User: The target is a DUF4936 domain-containing protein from unclassified Burkholderiales.

Target sequence: MFIYFRLTGSRATEALQRLGAMQADLRARHPGLTARLLARTDSQDSTEPTWMEVYEHAHGLSEAFLADLRAAVQALPAGLIGPRHTESFAEFRLPTGHAT

Starting antibody Fv, numbered sequentially along each chain: VH: DVKLQESGGGLVQPGGSLKLSCAASGFTINEDLMSWVRQTPEKRLEWVAYIIPDTPYTYYPDTVKGRFTISRDNAKNTLYLQMNSLKEDTAMYYCARDNPWSPYSFGMDVWGAGTTVTVSS VL: DIQMTQSPSSLSASLGGKVTITCKASQDINKSLAWYQHKPGKGPRLLIHYASTLVPGIPSRFSGSGSGRDYSFSISNLEPEDIATYYCLQSYKLYTFGGGTKLEIK

Predicted structure:
Amino acid sequence: MFIYFRLTGSRATEALQRLGAMQADLRARHPGLTARLLARTDSQDSTEPTWMEVYEHAHGLSEAFLADLRAAVQALPAGLIGPRHTESFAEFRLPTGHAT
Amino acid sequence: DVKLQESGGGLVQPGGSLKLSCAASGFTINEDLMSWVRQTPEKRLEWVAYIIPDTPYTYYPDTVKGRFTISRDNAKNTLYLQMNSLKEDTAMYYCARDNPWSPYSFGMDVWGAGTTVTVSS
Amino acid sequence: DIQMTQSPSSLSASLGGKVTITCKASQDINKSLAWYQHKPGKGPRLLIHYASTLVPGIPSRFSGSGSGRDYSFSISNLEPEDIATYYCLQSYKLYTFGGGTKLEIK
């Protein structure tokens, strides 16, 4: 699950703290969760950067996780980040040349 | 053991330039928020730059914007501060690591001992 | 820019006593405030973040509180090692330090 948003660049340190803490808590409550926070680097907009949250689990994202994520986002300070745009993807099982 | 070591301070004329270095050990400099902070002769602390982890995005206060540039060399695990058009910039300059990944201790938790910059004729 | 007004600029207190230092922001900073201790010859030391959260390993005699624009930092049961200059730092929008408070023990 990929979630991108924009934010005011001068709030970047605040956003790192709050989203970092949010993702650390989600990882602790959901064993095996991959939670990442990325910044778009192919843009010159340091005043309003684009960031992305990435969430993955080997067995798919549970309803319990989705509920916890929703609650955690609602607990963020108002206006810390812009509107979040959620995109869900399925991974193709491409051939690897694996012999076993 | 996490350590930061500044170097490159010295005496410089007004309008001159100087480049400070901060060698990091015990952690990967690119993965953390890194800052430069200075202590003025009046004993005030002033933040002068930070660089966002894993990105080229840099931020400055108005007092140094356009004159100072923070950067890093990941191969050398070293942070830099390029200072141009020096004027009222005499201070002890510190580099610091911010810990954005700890929900319990976010802030500048590792500091160097500092390097002194003196701007005078 | 966010201005931080720290008070007092200096203070003197007795061992075992209690002191309180304040910081006022020029706008609401939503508890994005930290407290640092600075001793000569060393880098600053982070004591408290998010207005009131004690950093692991910092003695519980240090405390912080506040919200909006008004924040307080207290040291109880003062010890000789507490002689230092103390600074607040707002992190809501960029970074701004308070002017500092020099603490002496009499």
């Amino acid at each position: 699950m990929f979630i991108y948003f924009r934010l005011t660049g001068s709030r970047a340190t605040e956003a790192l703290q709050r989203l970092g803490a949010m993702q650390a808590d989600l990882r602790a409550r959901h064993p095996g969760l991959t939670a990442r926070l990325l910044a778009r680097t192919d843009s010159q907009d340091s005043t309003e950067p684009t960031w992305m949250e990435v969430y993955e689990h080997a067995h798919g994202l549970s309803e319990a996780f989705l509920a916890d994520l929703r609650a955690a986002v609602q607990a963020l300070p108002a206006g810390l980040i812009g509107p979040r745009h959620t995109e869900s993807f399925a991974e193709f099982r491409l051939p690897t040349g694996h012999a076993t | 053991d996490v350590k930061l070591q500044e170097s490159g301070g010295g005496l410089v004329q007004p309008g001159g330039s100087l480049k400070l270095s901060c060698a990091a050990s015990g952690f990967t400099i690119n993965e953390d928020l890194m800052s430069w902070v200075r202590q003025t002769p009046e004993k005030r602390l002033e933040w002068v730059a930070y660089i966002i982890p894993d990105t080229p995005y840099t931020y400055y206060p108005d007092t140094v914007k356009g004159r100072f540039t923070i950067s890093r060399d990941n191969a050398k695990n070293t942070l830099y501060l390029q200072m141009n058009s020096l004027k009222e910039d005499t201070a002890m300059y510190y580099c610091a690591r911010d810990n954005p990944w700890s929900p319990y201790s976010f802030g500048m938790d590792v500091w160097g001992a500092g390097t002194t910059v003196t701007v005078s004729s | 820019d966010i201005q931080m007004t720290q008070s007092p600029s200096s203070l003197s207190a007795s061992l075992g006593g209690k002191v309180t230092i304040t910081c006022k922001a020029s706008q609401d900073i939503n508890k994005s405030l930290a407290w640092y201790q600075h001793k000569p010859g060393k880098g600053p030391r982070l004591l408290i973040h998010y207005a009131s959260t004690l950093v692991p390993g910092i003695p519980s005699r240090f405390s912080g509180s506040g919200s909006g624009r008004d924040y307080s930092f207290s040291i109880s049961n003062l010890e000789p090692e507490d002689i230092a200059t103390y600074y607040c730092l707002q992190s809501y929008k960029l970074y701004t330090f308070g002017g500092g408070t020099k603490l002496e023990i009499k």

Expert: Every structure and change in binding here comes from prediction, not measurement.

User: What do heavy-chain Y59N and F106Q do together?

Expert: They give a predicted loss. Heavy-chain Tyr59 lies against target Gly9 and hydrogen-bonds to the backbone of target Ser46, while heavy-chain Phe106 covers target Thr13 and Gln17. Smaller amides probably cannot fill in for these rings, but the design has no reliable pose to show it.

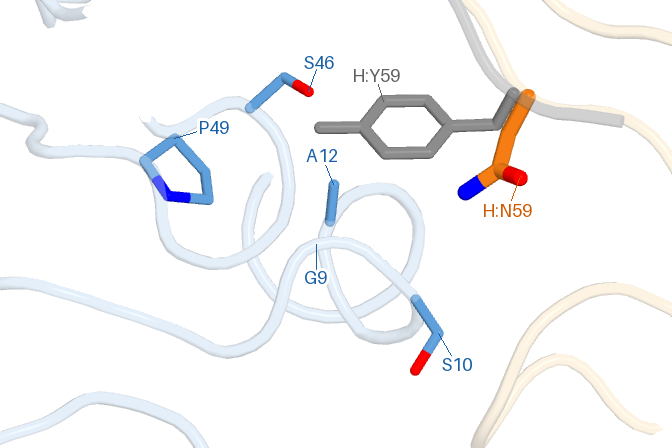
Heavy-chain Y59N, old side chain gray and new orange, with target residues including Gly9 and Ser46 in blue. Throughout, dashed lines are the polar contacts of just the one model drawn; the text counts only contacts that most of the models share.

User: What about heavy-chain P53W and Y59N with light-chain L94H?

Expert: Predicted binding is weaker, so the start remains the working design. There, heavy-chain Pro53 meets target Leu16, and light-chain Leu94 rests on target Ser10, their backbones hydrogen-bonded. The new arrangement is uncertain, and no single replacement can be blamed.

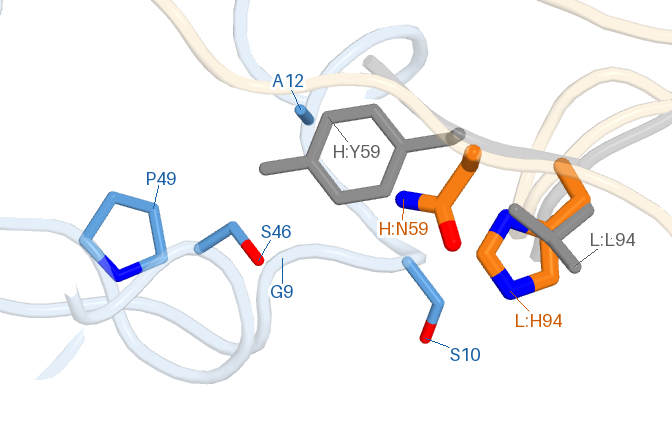
Heavy-chain Y59N and light-chain L94H, overlaid on the earlier pose, near target Gly9, Ser10 and Ser46.

User: And heavy-chain Y57L alone?

Expert: It is expected to reduce affinity. Tyr57 hydrogen-bonds to the target backbone at Arg40 and Ser43 and leans on target Ser46. Leucine's side chain cannot form such bonds, a plausible cause, though its placement is unresolved.

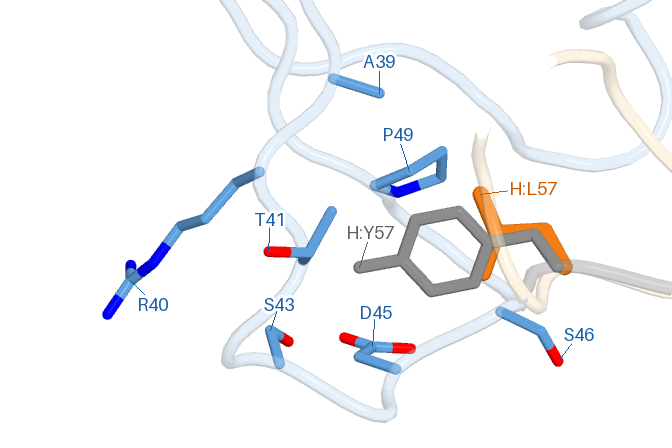
Heavy-chain Y57L with target Arg40, Ser43 and Ser46.

User: How does light-chain S32N fare?

Expert: The predicted effect is positive, and this becomes the working design. Asparagine keeps serine's hydrogen bond to Glu14 on the target helix and also presses against it, so the longer polar side chain may fit more closely. Elsewhere, light-chain Tyr92 gains a hydrogen bond to target Arg11, while heavy-chain Tyr50 loses its bond to target Thr13.

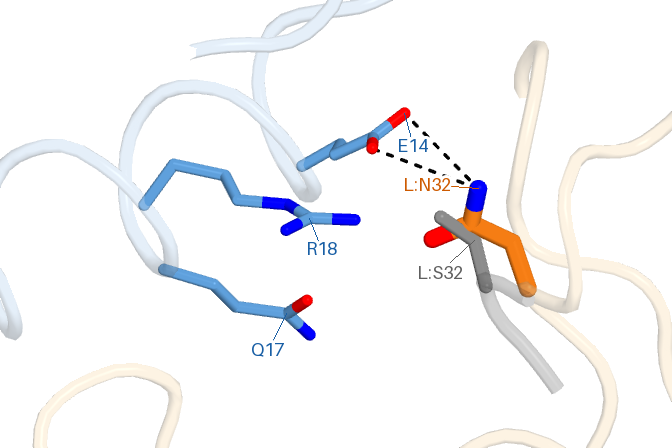
Light-chain S32N beside target Glu14, Gln17 and Arg18.

User: What happens with heavy-chain Y59V?

Expert: This design is expected to be a much weaker binder. No dependable pose emerges, but short, branched valine probably cannot span target Gly9 and Ser46 as tyrosine does, and it has no hydroxyl to offer the Ser46 backbone.

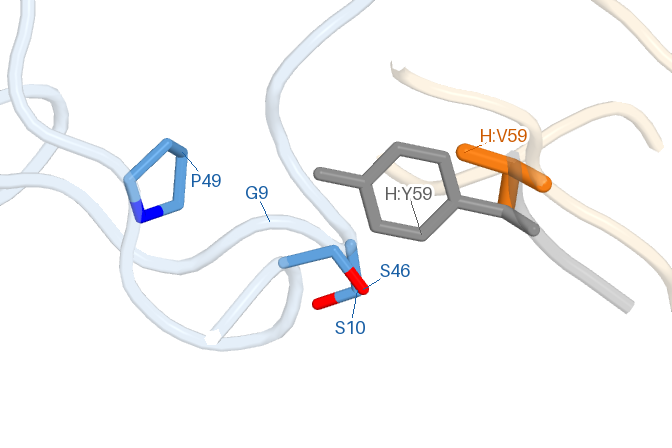
Heavy-chain Y59V near target Gly9, Ser46 and Pro49.

User: And heavy-chain Y50D?

Expert: The predicted loss is large. Tyr50 sits against target Thr13. Aspartate would remove that aromatic surface and may put a charge where water has little access, although the complex is too uncertain to confirm this.

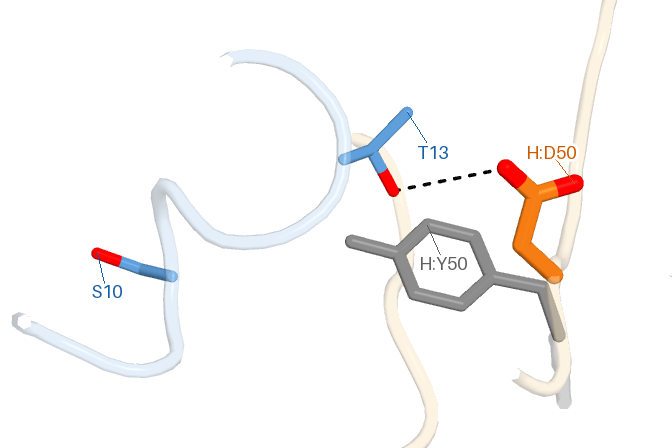
Heavy-chain Y50D with target Ser10 and Thr13.

User: What does light-chain K93D do?

Expert: It is expected to enhance affinity and joins the working design. Lysine lies against target Ser10 and Arg11; aspartate keeps the Arg11 contact and hydrogen-bonds to Ser10. Exchanging a positive charge for a negative one beside arginine may also help.

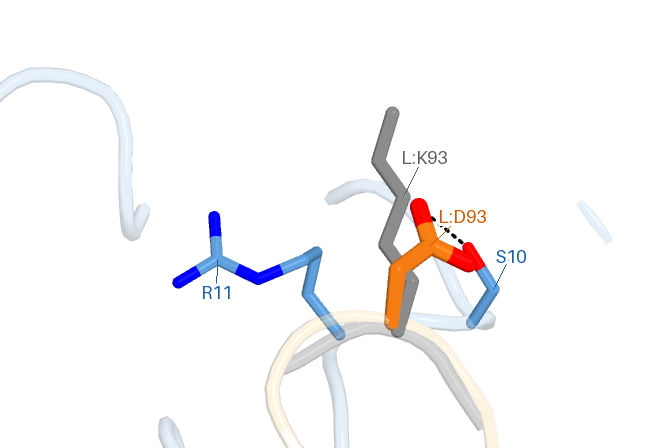
Light-chain K93D beside target Ser10 and Arg11.

User: How about heavy-chain L33F and P100L with light-chain Y92V?

Expert: Predicted binding is much weaker. Heavy-chain Phe33 keeps leucine's contact with target Thr13 and adds Leu16, but heavy-chain Leu100 loses proline's hold on target Gln17. Light-chain Val92 meets target Glu14, giving up tyrosine's packing and backbone hydrogen bond with Arg11. Despite some new contacts elsewhere, heavy-chain Trp101 and Phe106 also lose contacts with the target helix, suggesting a disturbed CDR-H3 loop. The individual effects cannot be separated.

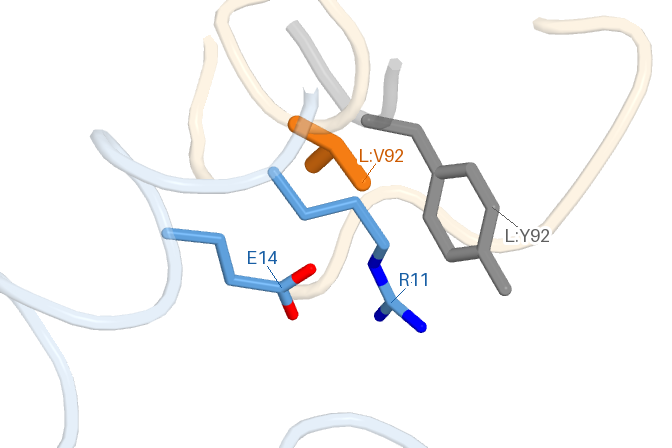
Light-chain Y92V with target Arg11 and Glu14.

User: What follows from heavy-chain Y57I?

Expert: The predicted effect is negative. Tyrosine bonds to the backbone of target Arg40 and rests on Ser46 and Pro49, whereas isoleucine only grazes target Ala39 and Arg40. Heavy-chain Pro56 also parts from target Thr41, so the grip on this target loop appears looser.

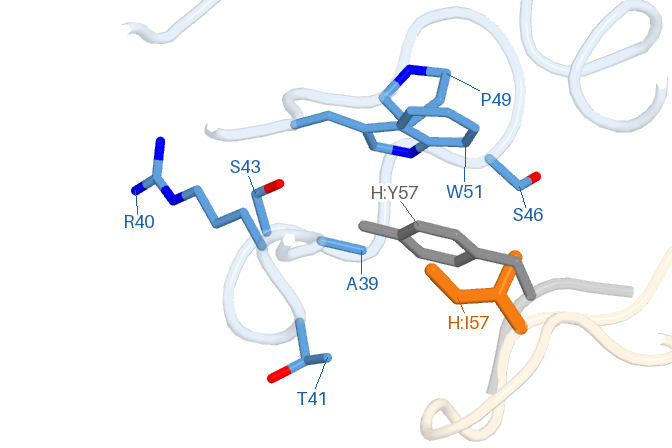
Heavy-chain Y57I among target Ala39, Arg40, Ser46 and Pro49.

User: And heavy-chain Y59F?

Expert: It gives a predicted loss. The ring still meets target Gly9 and Ser46, and now Ser10, but the hydrogen bond to the Ser46 backbone disappears, as does the contact between heavy-chain Pro56 and target Thr41. This suggests that the hydroxyl itself matters, consistent with the other replacements here.

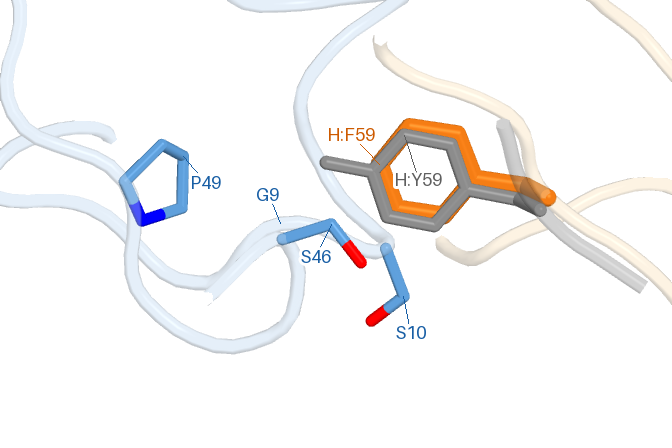
Heavy-chain Y59F near target Gly9, Ser10 and Ser46.

User: What about heavy-chain Y104L and F106Y?

Expert: This is expected to be a much stronger binder, and both replacements are carried forward. Heavy-chain position 104 has no consistent target contact before or after. Heavy-chain Tyr106 stays against target Gln17, as phenylalanine does, and adds a hydrogen bond to its backbone. Light-chain Tyr95 also gains a bond to target Thr13. The added hydroxyl is a plausible explanation, but neither replacement is assessed alone.

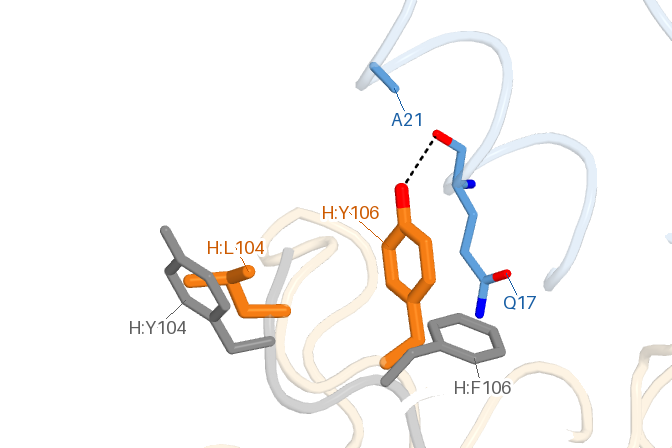
Heavy-chain F106Y and Y104L with target Gln17 and Ala21.

User: How do light-chain N30R and Y95H fare?

Expert: They are expected to reduce affinity. Light-chain Asn30 only brushes target Glu14, Arg18 and Pro77. Arginine there bonds to the backbone of target Ala78 but brings positive charge close to target Arg11. Light-chain His95 still touches target Thr13, without tyrosine's hydrogen bond. Repulsion, the missing bond or both may be responsible.

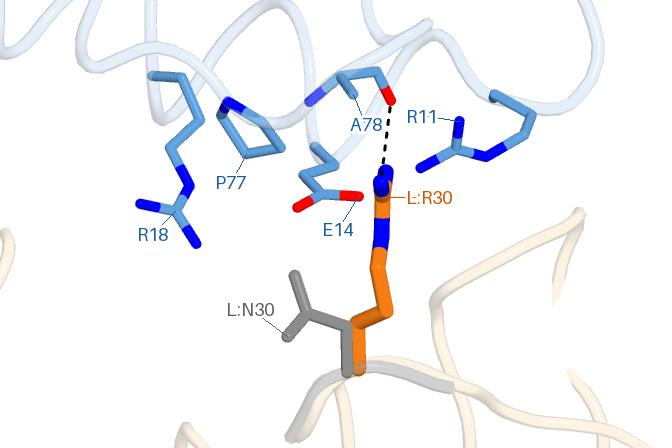
Light-chain N30R near target Arg11, Glu14, Arg18 and Ala78.

User: And heavy-chain L33N with T55A?

Expert: The predicted effect is strongly negative. Heavy-chain Leu33 sits against target Thr13, while heavy-chain Thr55 scarcely reaches target Ala39. Losing leucine's nonpolar contact may be costly, but with paired replacements and no trustworthy pose, the cause stays open.

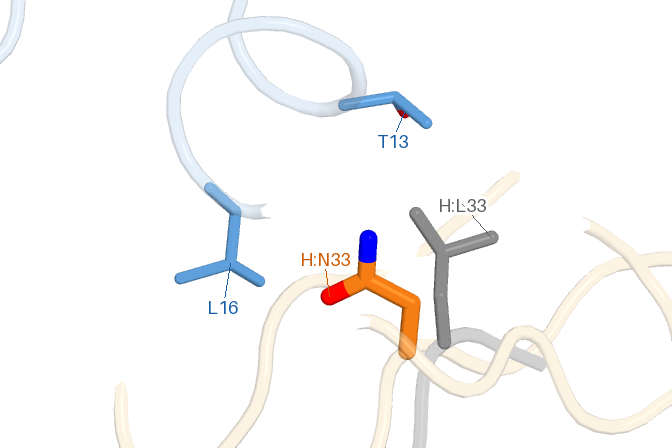
Heavy-chain L33N beside target Thr13 and Leu16.

User: What does light-chain N30I do?

Expert: Predicted binding is weaker. Asparagine's glancing contacts give way to no lasting contact, and light-chain Asp93 parts from target Arg11. These changes explain little, though an uncharged polar residue may suit this charged edge best.

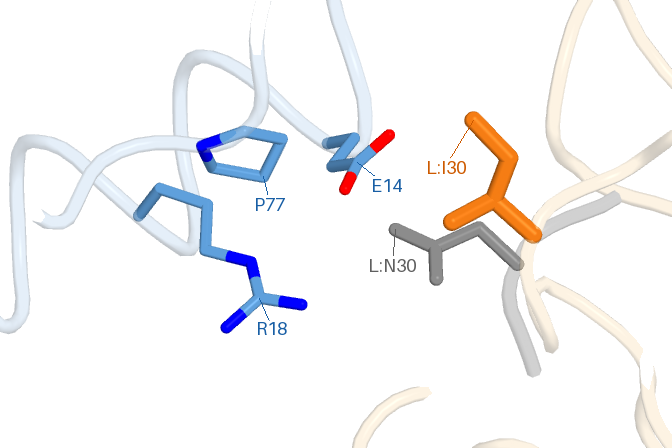
Light-chain N30I with target Glu14, Arg18 and Pro77.

User: What about heavy-chain D32N and Y57I with light-chain L94F?

Expert: Together they give a predicted gain and enter the working design. Heavy-chain position 32 has no stable target contact either way, and heavy-chain Ile57 loses tyrosine's bond to target Arg40. Light-chain Phe94 keeps leucine's packing and backbone bond with target Ser10. Light-chain Tyr92 gains a hydrogen bond to target Arg11, while light-chain Tyr95 leaves target Thr13. The contacts do not readily explain the result. Since Y57I alone is a predicted loss in an earlier background, the other replacements may compensate.

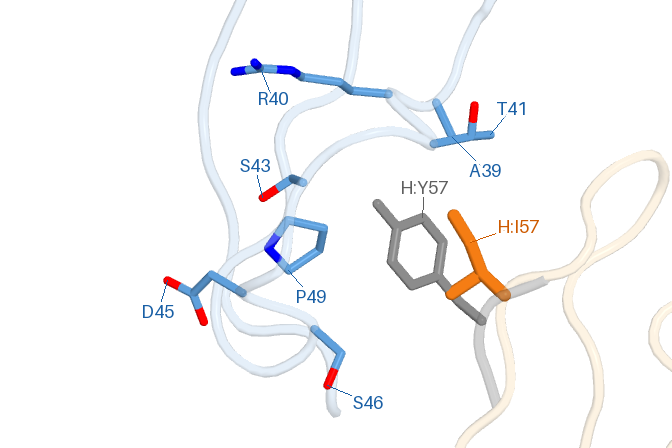
Heavy-chain Y57I near target Ala39, Arg40 and Ser46.

User: Which design is best overall?

Expert: That latest one, with a confidently modelled interface and much stronger predicted binding than the start. It carries heavy-chain D32N, Y57I, Y104L and F106Y, and light-chain S32N, K93D and L94F.

Its sequence: VH: DVKLQESGGGLVQPGGSLKLSCAASGFTINENLMSWVRQTPEKRLEWVAYIIPDTPITYYPDTVKGRFTISRDNAKNTLYLQMNSLKEDTAMYYCARDNPWSPLSYGMDVWGAGTTVTVSS VL: DIQMTQSPSSLSASLGGKVTITCKASQDINKNLAWYQHKPGKGPRLLIHYASTLVPGIPSRFSGSGSGRDYSFSISNLEPEDIATYYCLQSYDFYTFGGGTKLEIK

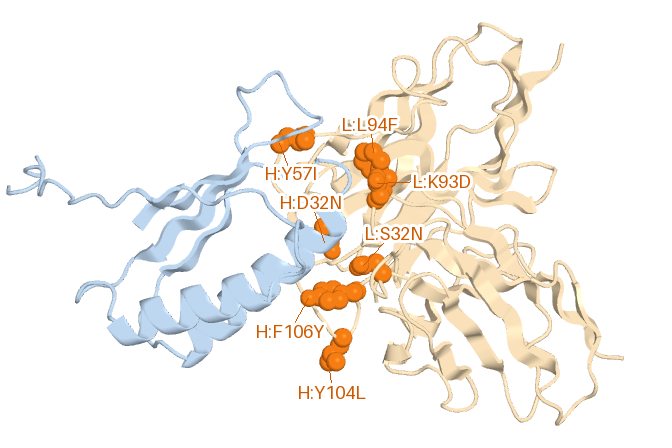
The whole final complex, with the target pale blue, the binder pale orange and side chains differing from the start as orange spheres.

User: What does this target want from a binder?

Expert: Along the target helix, the predictions favor nonpolar contact from heavy-chain Leu33 on target Thr13, and from heavy-chain Pro53, Pro100 and Trp101 around target Leu16. The helix's polar residues take hydrogen-bonding partners: light-chain Asn32 for target Glu14, heavy-chain Tyr106 for the backbone of target Gln17, and light-chain Tyr50 for target Arg18.

At the target loops, they favor light-chain Tyr92 against target Arg11, with light-chain Asp93 and the backbone of light-chain Phe94 bonding to target Ser10. Heavy-chain Tyr59 appears to need both ring and hydroxyl for target Gly9 and Ser46.

They disfavor aspartate at heavy-chain position 50, arginine or isoleucine at light-chain position 30, and an aliphatic replacement of heavy-chain Tyr57 on its own. In general, they favor keeping the existing packing while adding well-placed polar contacts.